# Mutating a minibinder against the ribonuclease P protein component

The target is the ribonuclease P protein component from Hyphomicrobiales.

Target sequence: MPGAGKPSGPQPGRLLKRAEFLAVRRGEKRRGRLFLVEVLDRGDDKTPRVGYTVTKKVGNAVVRNRVRRRLKEAVRTHAAHDMQPGNDYVIVGREDVLGATFDQLRVELSRRIRGSR

Starting binder sequence: HGEENVELTEEDKKFLEEMEEEMKKVLKASPEERDKIITKMFEMVREAFKGSPYRAKAFKILEKVADGEIKDVDEFVKELEKQLRAYAAEQ

Backbone model:
Amino acid sequence: MPGAGKPSGPQPGRLLKRAEFLAVRRGEKRRGRLFLVEVLDRGDDKTPRVGYTVTKKVGNAVVRNRVRRRLKEAVRTHAAHDMQPGNDYVIVGREDVLGATFDQLRVELSRRIRGSR
Amino acid sequence: HGEENVELTEEDKKFLEEMEEEMKKVLKASPEERDKIITKMFEMVREAFKGSPYRAKAFKILEKVADGEIKDVDEFVKELEKQLRAYAAEQ
Repeated sequence: MPGAGKPSGPQPGRLLKRAEFLAVRRGEKRRGRLFLVEVLDRGDDKTPRVGYTVTKKVGNAVVRNRVRRRLKEAVRTHAAHDMQPGNDYVIVGREDVLGATFDQLRVELSRRIRGSR
Repeated sequence: HGEENVELTEEDKKFLEEMEEEMKKVLKASPEERDKIITKMFEMVREAFKGSPYRAKAFKILEKVADGEIKDVDEFVKELEKQLRAYAAEQ
């Protein structure tokens, strides 16, 4: 799928530091079948940011990295449209994500990013 | 602008006292306990600055605590108080 999906507009920033994930952990939780999305309203109007974690139950490091890449791609090509300024999002991949098609990931991510606003 | 002269509410004073106590716990905690306490402190800031344009700045102060950039309890409380007074001045 390299190059198959162009970025669909402005892209979110990345959450990379542990402190950033800690801040979002107590935010709103939007549960789905394939993943959990944690959302934090920072209270500003700056670019949204996204982070990715994958639970250890999903598999070894190779498997978890593959899931992470699939989630990043779904955000890059689709769900980024749904992210709102001033918000930080953490997408937590769960075991059921392994059996999901890319289309299922896209739809569920968009729904979770939009739906609990 | 006179932000130093704004009287904090009793609720604000209580918040600062609670955050001071949590910061003291952070300084004594193991790494795992520290993360839990800091996570709780983020929640406390989120609620205390509900609707405030200063929430993001208060979050940055907590990030500095998590990163070890702020280790002094009085410095931490003073920085938080500054944001709280700024918000209060806009009420």

All structures here are models, and every effect on binding is an estimate drawn from them that no experiment has tested.

1. The first design makes three mutations in helix 2 of the binder: Asp35Glu, Thr39Trp and Phe42Ile. Computed binding goes down. Neither this design nor the starting binder has a reliable placement on the target, so contacts cannot explain the loss. The starting binder remains the incumbent, the best design so far and the one on which the next is built.

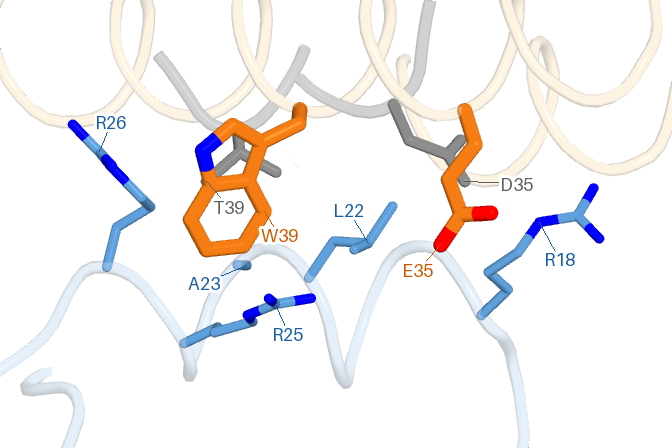
Asp35Glu and Thr39Trp with target Arg18, Leu22 and Arg26, showing old side chains in gray, new ones in orange and target residues in blue. These views use one predicted model apiece and draw its polar contacts as dashes; some don't hold up in repeat predictions, and the text doesn't count them.

2. With Glu63Arg, in helix 3, the binder is predicted to bind more weakly. The mutation turns a negative charge positive, which might suit an arginine-rich target poorly, but there is no dependable pose to check that against.

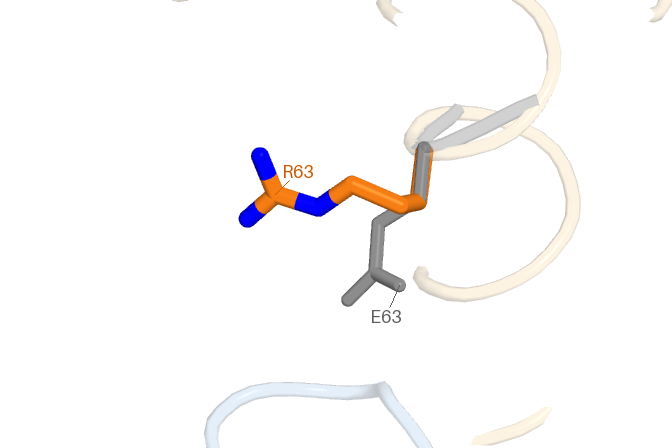
Glu63Arg, with the old binder laid onto the new pose and no target residue close enough to draw.

3. Phe42Ile and Arg46Tyr in helix 2 are combined with Phe59Arg in helix 3, and computed binding falls. The binder's position is still uncertain, and the loss cannot be assigned to any one mutation.

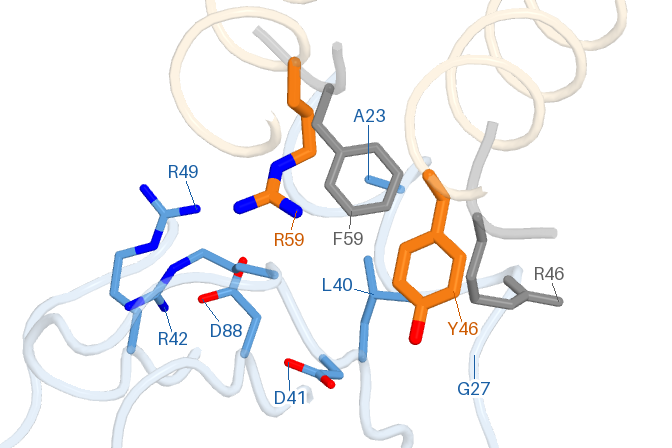
Phe59Arg and Arg46Tyr with target residues including Ala23, Leu40, Asp41 and Arg42.

4. Phe42Val, Glu43Asp and Arg46Glu together give weaker predicted binding. They shorten three side chains on helix 2 and make it more acidic, but no trustworthy interface emerges to interpret.

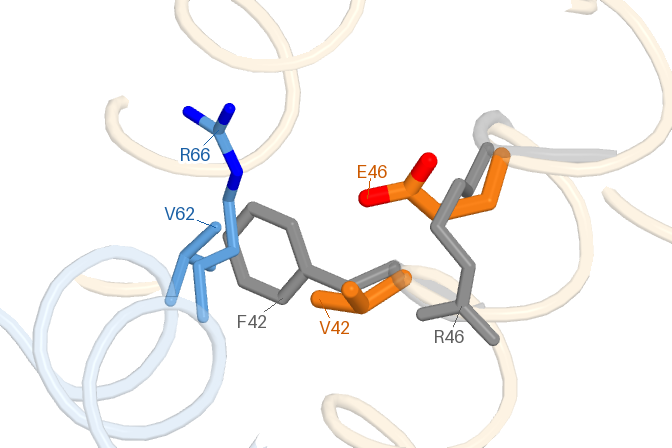
Phe42Val and Arg46Glu with target Val62 and Arg66, the old binder laid onto the new pose.

5. Asp35Leu lowers computed binding. A carboxylate gives way to a hydrophobic side chain, though without a settled pose it is unclear what the aspartate contributes.

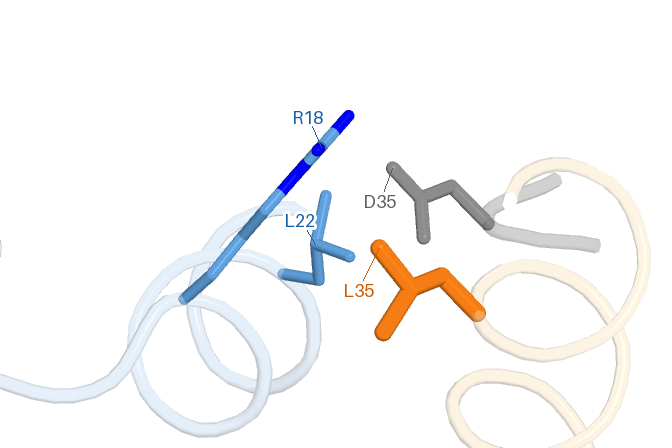
Asp35Leu with target Arg18 and Leu22.

6. Arg46Glu on its own leaves computed binding about the same. Reversing this charge is not enough to define where the binder sits, and the starting binder is still the incumbent.

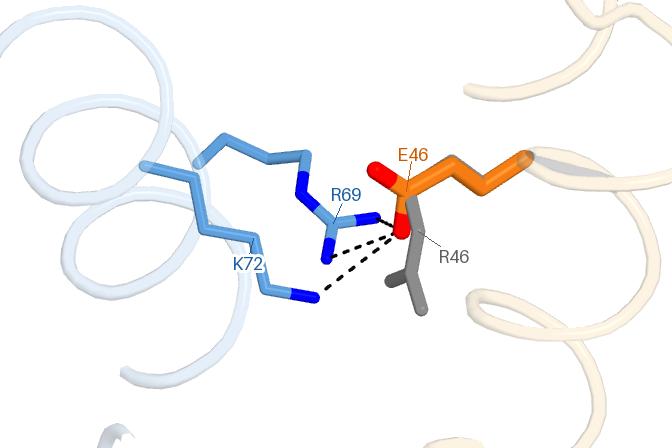
Arg46Glu with target Arg69 and Lys72, the old binder laid onto the new pose.

7. Arg46Leu is paired with Asp67Glu, and the design is predicted to bind far more tightly. The binder now takes up a well-defined position. Its Leu46, on helix 2, lies against target Leu40, while its Glu67, on helix 3, rests against target Lys17 and forms a salt bridge with it. Leucine is a natural partner for a hydrophobic patch, and glutamate reaches one methylene farther than aspartate, so either or both could account for the gain. This design becomes the incumbent.

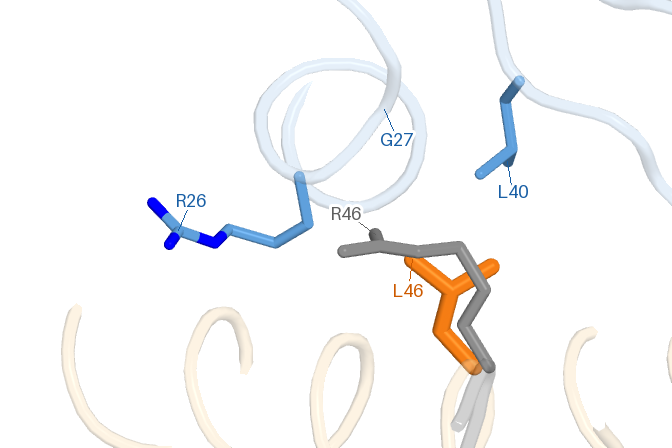
Arg46Leu with target Arg26, Gly27 and Leu40.

8. Phe42His sends computed binding sharply down. In the incumbent, Phe42 covers Ala19, Leu22 and Ala23 on a target helix, whereas the histidine design has no reliable placement. A polar ring is probably a poor match for these three nonpolar side chains. Phenylalanine stays.

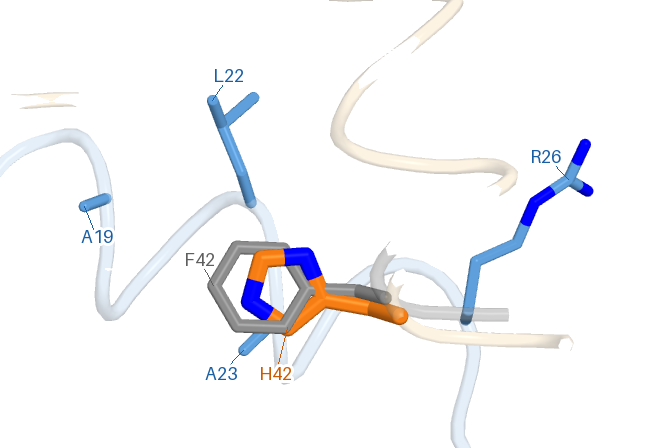
Phe42His with target Ala19, Leu22, Ala23 and Arg26.

9. Computed binding goes up greatly with Glu63Ile. The old glutamate touches target Ala19 but sits close to the like charge of target Glu20. Isoleucine nestles against both, which suggests that it relieves repulsion while supplying nonpolar surface. Elsewhere, binder Pro53 gains a contact with target Asp44, and binder Ile38 loses one with target Leu22. Ile63 joins Leu46 and Glu67 in the new incumbent.

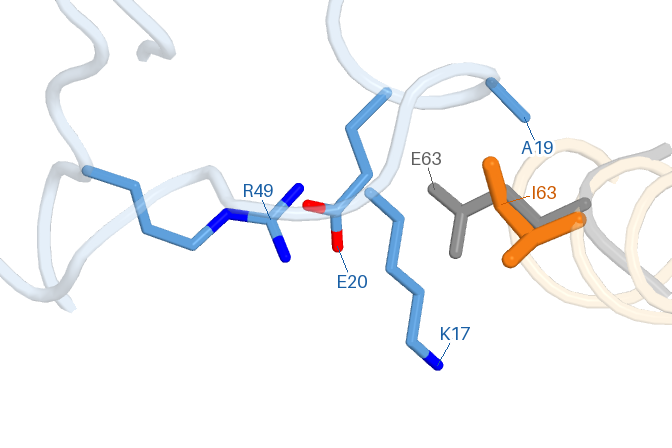
Glu63Ile with target Lys17, Ala19, Glu20 and Arg49.

10. A design carrying Glu43Asn, Pro53Ile and Glu67Arg is predicted to bind far more weakly and is set aside. In the incumbent, Glu43 forms a salt bridge with target Arg26, Pro53 meets target Asp44, and Glu67 lies against target Lys17. After the mutations the pose becomes uncertain. Removing two acids beside basic target residues is a plausible cause, although the proline replacement may also matter.

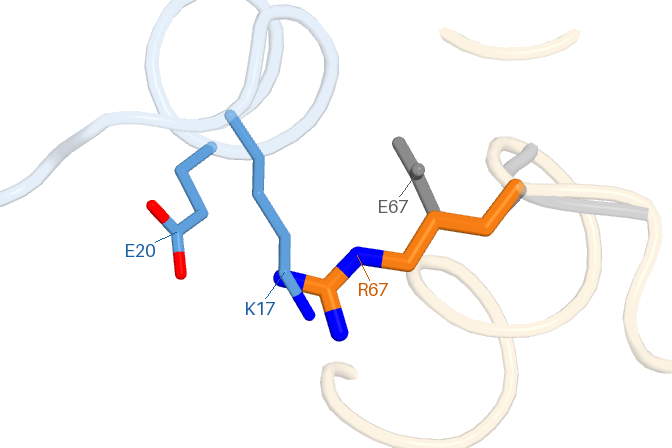
Glu67Arg with target Lys17 and Glu20, the variant laid onto the earlier design's pose.

11. Phe59Ser causes a large drop in computed binding. The phenylalanine rests on target Leu40 and Arg42, while serine makes no lasting contact with the target. Binder Phe42 also loses target Ala19, and binder Ile63 loses target Glu20. The ring, which is retained, may therefore help seat both helices.

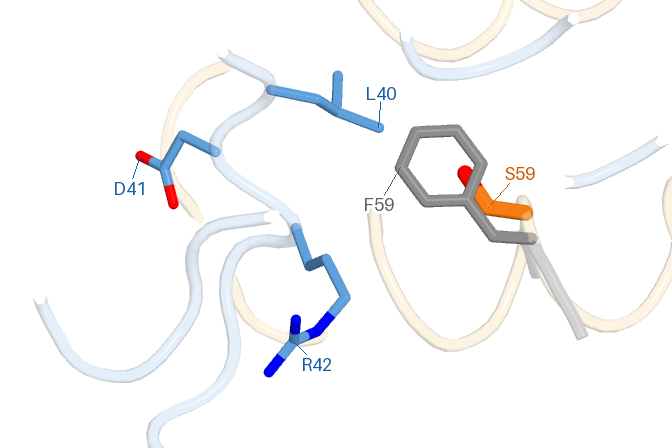
Phe59Ser with target Leu40, Asp41 and Arg42.

12. Phe59Glu, at the same position, also gives much weaker predicted binding. An acid could in principle pair with target Arg42, but no credible pose results. Together with the serine design, this suggests that the site needs nonpolar bulk against target Leu40. The incumbent is unchanged.

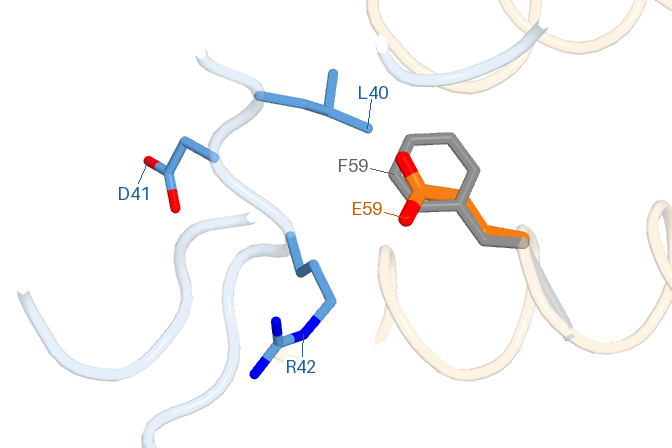
Phe59Glu with target Leu40, Asp41 and Arg42, the variant laid onto the earlier design's pose.

13. With Phe42Val, Pro53Asn and Phe59Val, computed binding falls steeply, and the incumbent stands. Its contacts with the target's Ala19–Leu22–Ala23 patch, Asp44, Leu40 and Arg42 give way to an uncertain placement. Valine is hydrophobic but may be too small to stand in for the rings. The three effects cannot be separated.

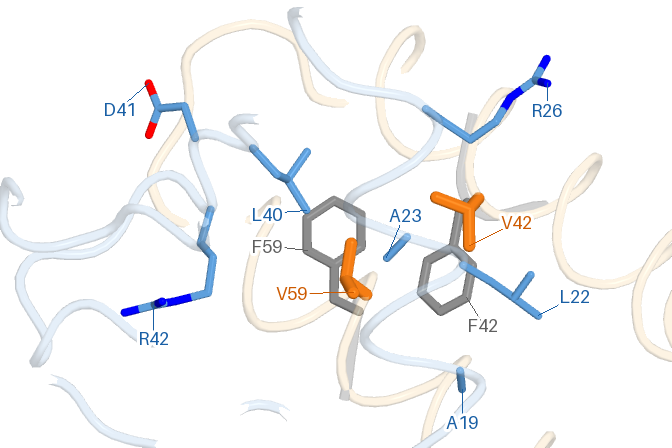
Phe42Val and Phe59Val with target residues including Ala19, Leu22, Ala23, Leu40 and Arg42.

14. Asp12Glu, Phe42Ile and Lys60Gln yield a design predicted to bind more tightly. Binder positions 12 (helix 1) and 60 (helix 3) make no consistent target contact before or after. Ile42 keeps target Leu22 and Ala23 and exchanges Ala19 for Arg26. Binder Asp35 and Ile38 gain packing against target Arg18 and Leu22, respectively, while binder Leu46 and Pro53 lose target Leu40 and Asp44. Isoleucine may let helix 2 settle better against the target helix, but its effect is not isolated, and it also appears in designs 1 and 3, which lose ground on the starting background. All three mutations pass into the new incumbent.

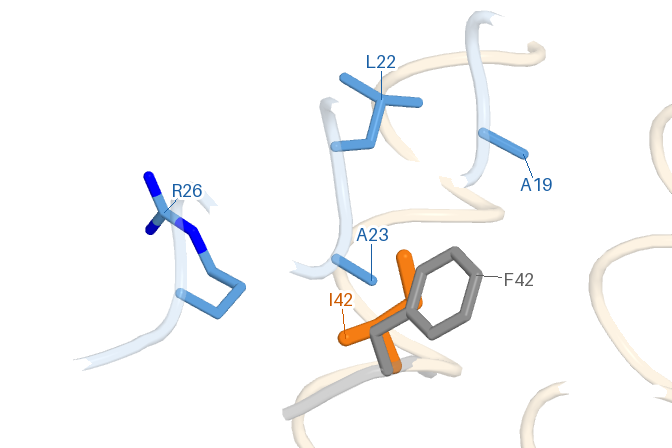
Phe42Ile with target Ala19, Leu22, Ala23 and Arg26.

15. Glu67Leu takes computed binding far down. Both side chains lie against target Lys17, so the contacts alone do not explain the difference. Glutamate, which stays, may offer a charge attraction that leucine cannot, even though the salt bridge of design 7 is no longer seen in the incumbent.

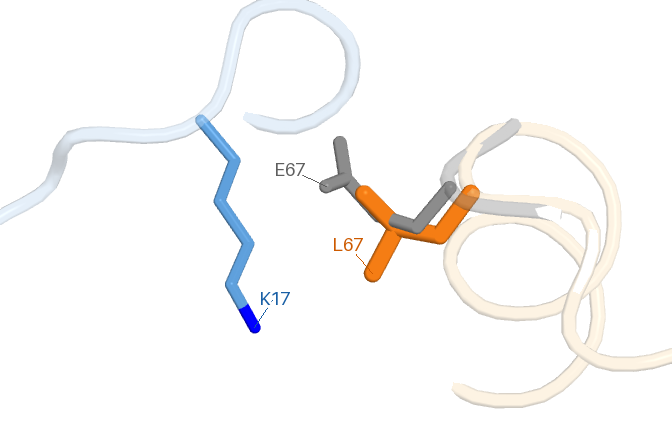
Glu67Leu with target Lys17.

16. After Ala66Gln, in helix 3, the binder is predicted to bind much more weakly. Alanine only grazes target Ala19, and glutamine makes fuller contact with it. More contact need not help: a longer, polar side chain may crowd the interface or bury its amide without a partner. Alanine is kept.

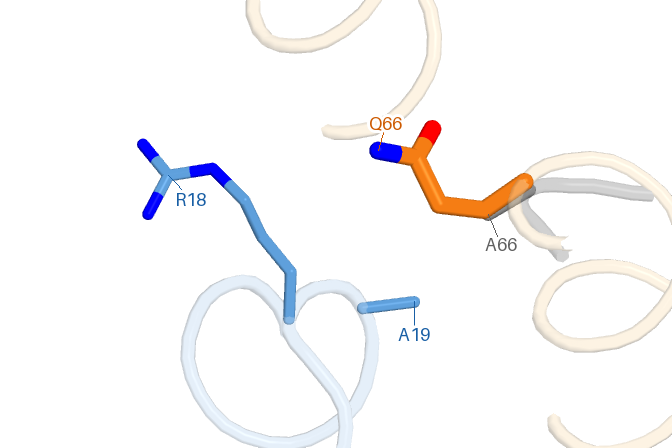
Ala66Gln with target Arg18 and Ala19.

17. Ile38Glu and Ala56Ile together reduce computed binding greatly, and neither is kept. In the incumbent, Ile38 touches target Leu22. Binder Ala56 fits against target Arg42 and Asp44, and its backbone hydrogen-bonds to that of Arg42. The new design has no dependable pose. Either a charge beside the leucine or extra bulk against this closely held loop could be responsible.

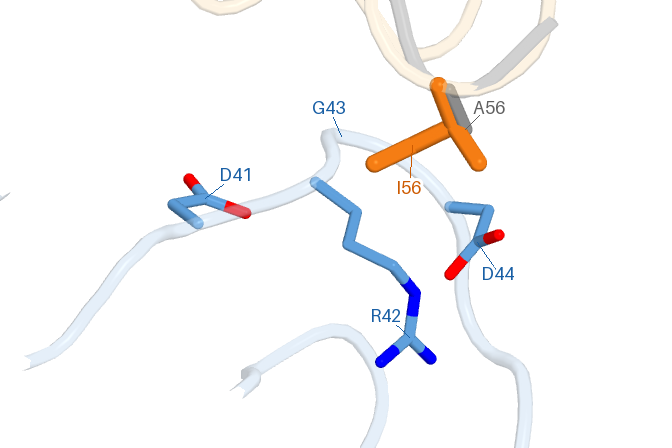
Ala56Ile with target Asp41, Arg42, Gly43 and Asp44, the variant laid onto the earlier design's pose.

18. Asp35Asn weakens predicted binding. Aspartate contacts target Arg18 and Leu22 and forms a salt bridge with the arginine, whereas asparagine keeps only Leu22. Since the two side chains are nearly the same size, the lost charge is the likely cause. Aspartate remains.

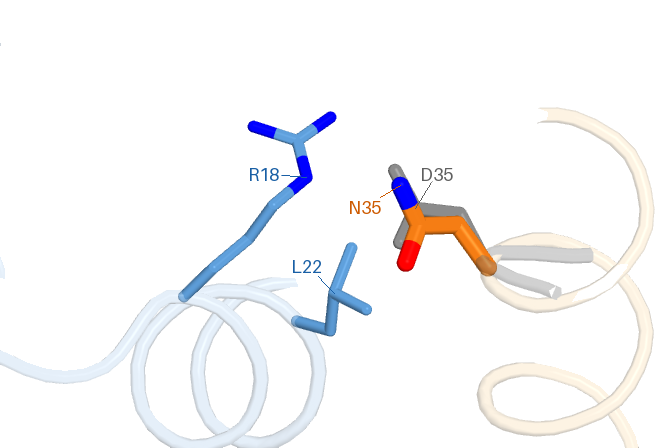
Asp35Asn with target Arg18 and Leu22.

19. Glu43Arg, Leu46Ile and Ile63Val leave computed binding essentially level. Binder Arg43 still touches target Arg26, but like charges replace the salt bridge. Ile46 only brushes target Arg26 and Leu40, where Leu46 rests against Arg26, and Val63 has a looser hold than Ile63 on target Ala19 and Glu20. Binder Lys57 also comes near target Lys46. These changes look unfavorable, so the contacts do not account for the outcome. The incumbent stays.

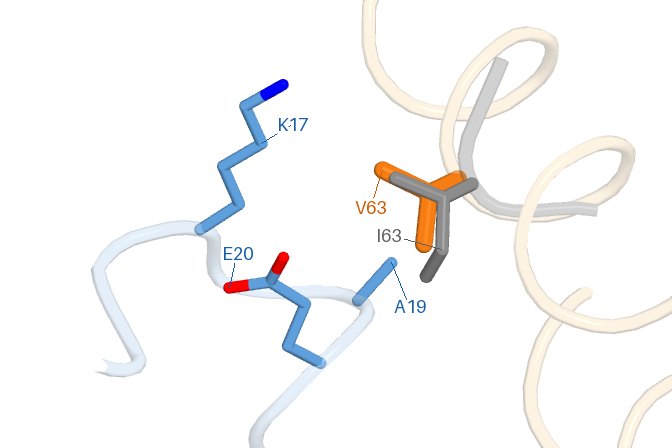
Ile63Val with target Lys17, Ala19 and Glu20.

The best design overall is design 14, which carries Asp12Glu, Phe42Ile, Arg46Leu, Lys60Gln, Glu63Ile and Asp67Glu. It is predicted to bind far more tightly than the starting binder, through a confidently modeled interface.

Final binder sequence: HGEENVELTEEEKKFLEEMEEEMKKVLKASPEERDKIITKMIEMVLEAFKGSPYRAKAFQILIKVAEGEIKDVDEFVKELEKQLRAYAAEQ

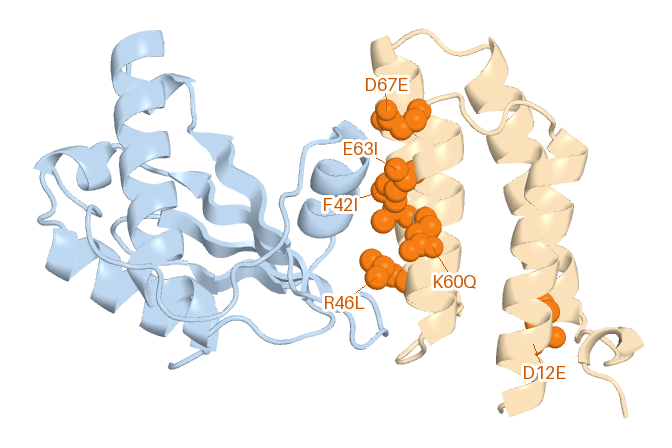
The final complex, with the target in pale blue, the binder in pale orange and the side chains that differ from the start as orange spheres.

For this target, the predictions favor a binder that presents two helices with hydrophobic side chains in the middle and acids at the edges. On helix 2, that means Ile38 against target Leu22, isoleucine or phenylalanine at 42 over target Leu22 and Ala23, and an aliphatic residue such as leucine at 46 near target Arg26, which binder Thr39 also contacts. On helix 3, they favor Phe59 on target Leu40 and a branched nonpolar residue at 63 beside target Ala19 and Glu20. Binder Arg55 and Ala56 add hydrogen bonds to the backbone of target Asp41 and Arg42. Alanine is preferred to glutamine at 66, and a small residue may matter at 56 too, though that position is never changed alone.

At the edges, the predictions favor binder Asp35 by target Arg18 and binder Glu67 by target Lys17. The salt bridge from binder Glu43 to target Arg26 is less clearly needed, since one combination loses it at no evident cost. The changes to avoid are polar replacements at binder positions 42 and 59, a charge at 63, a long polar side chain at 66, and removal of the acids at 35 and 67.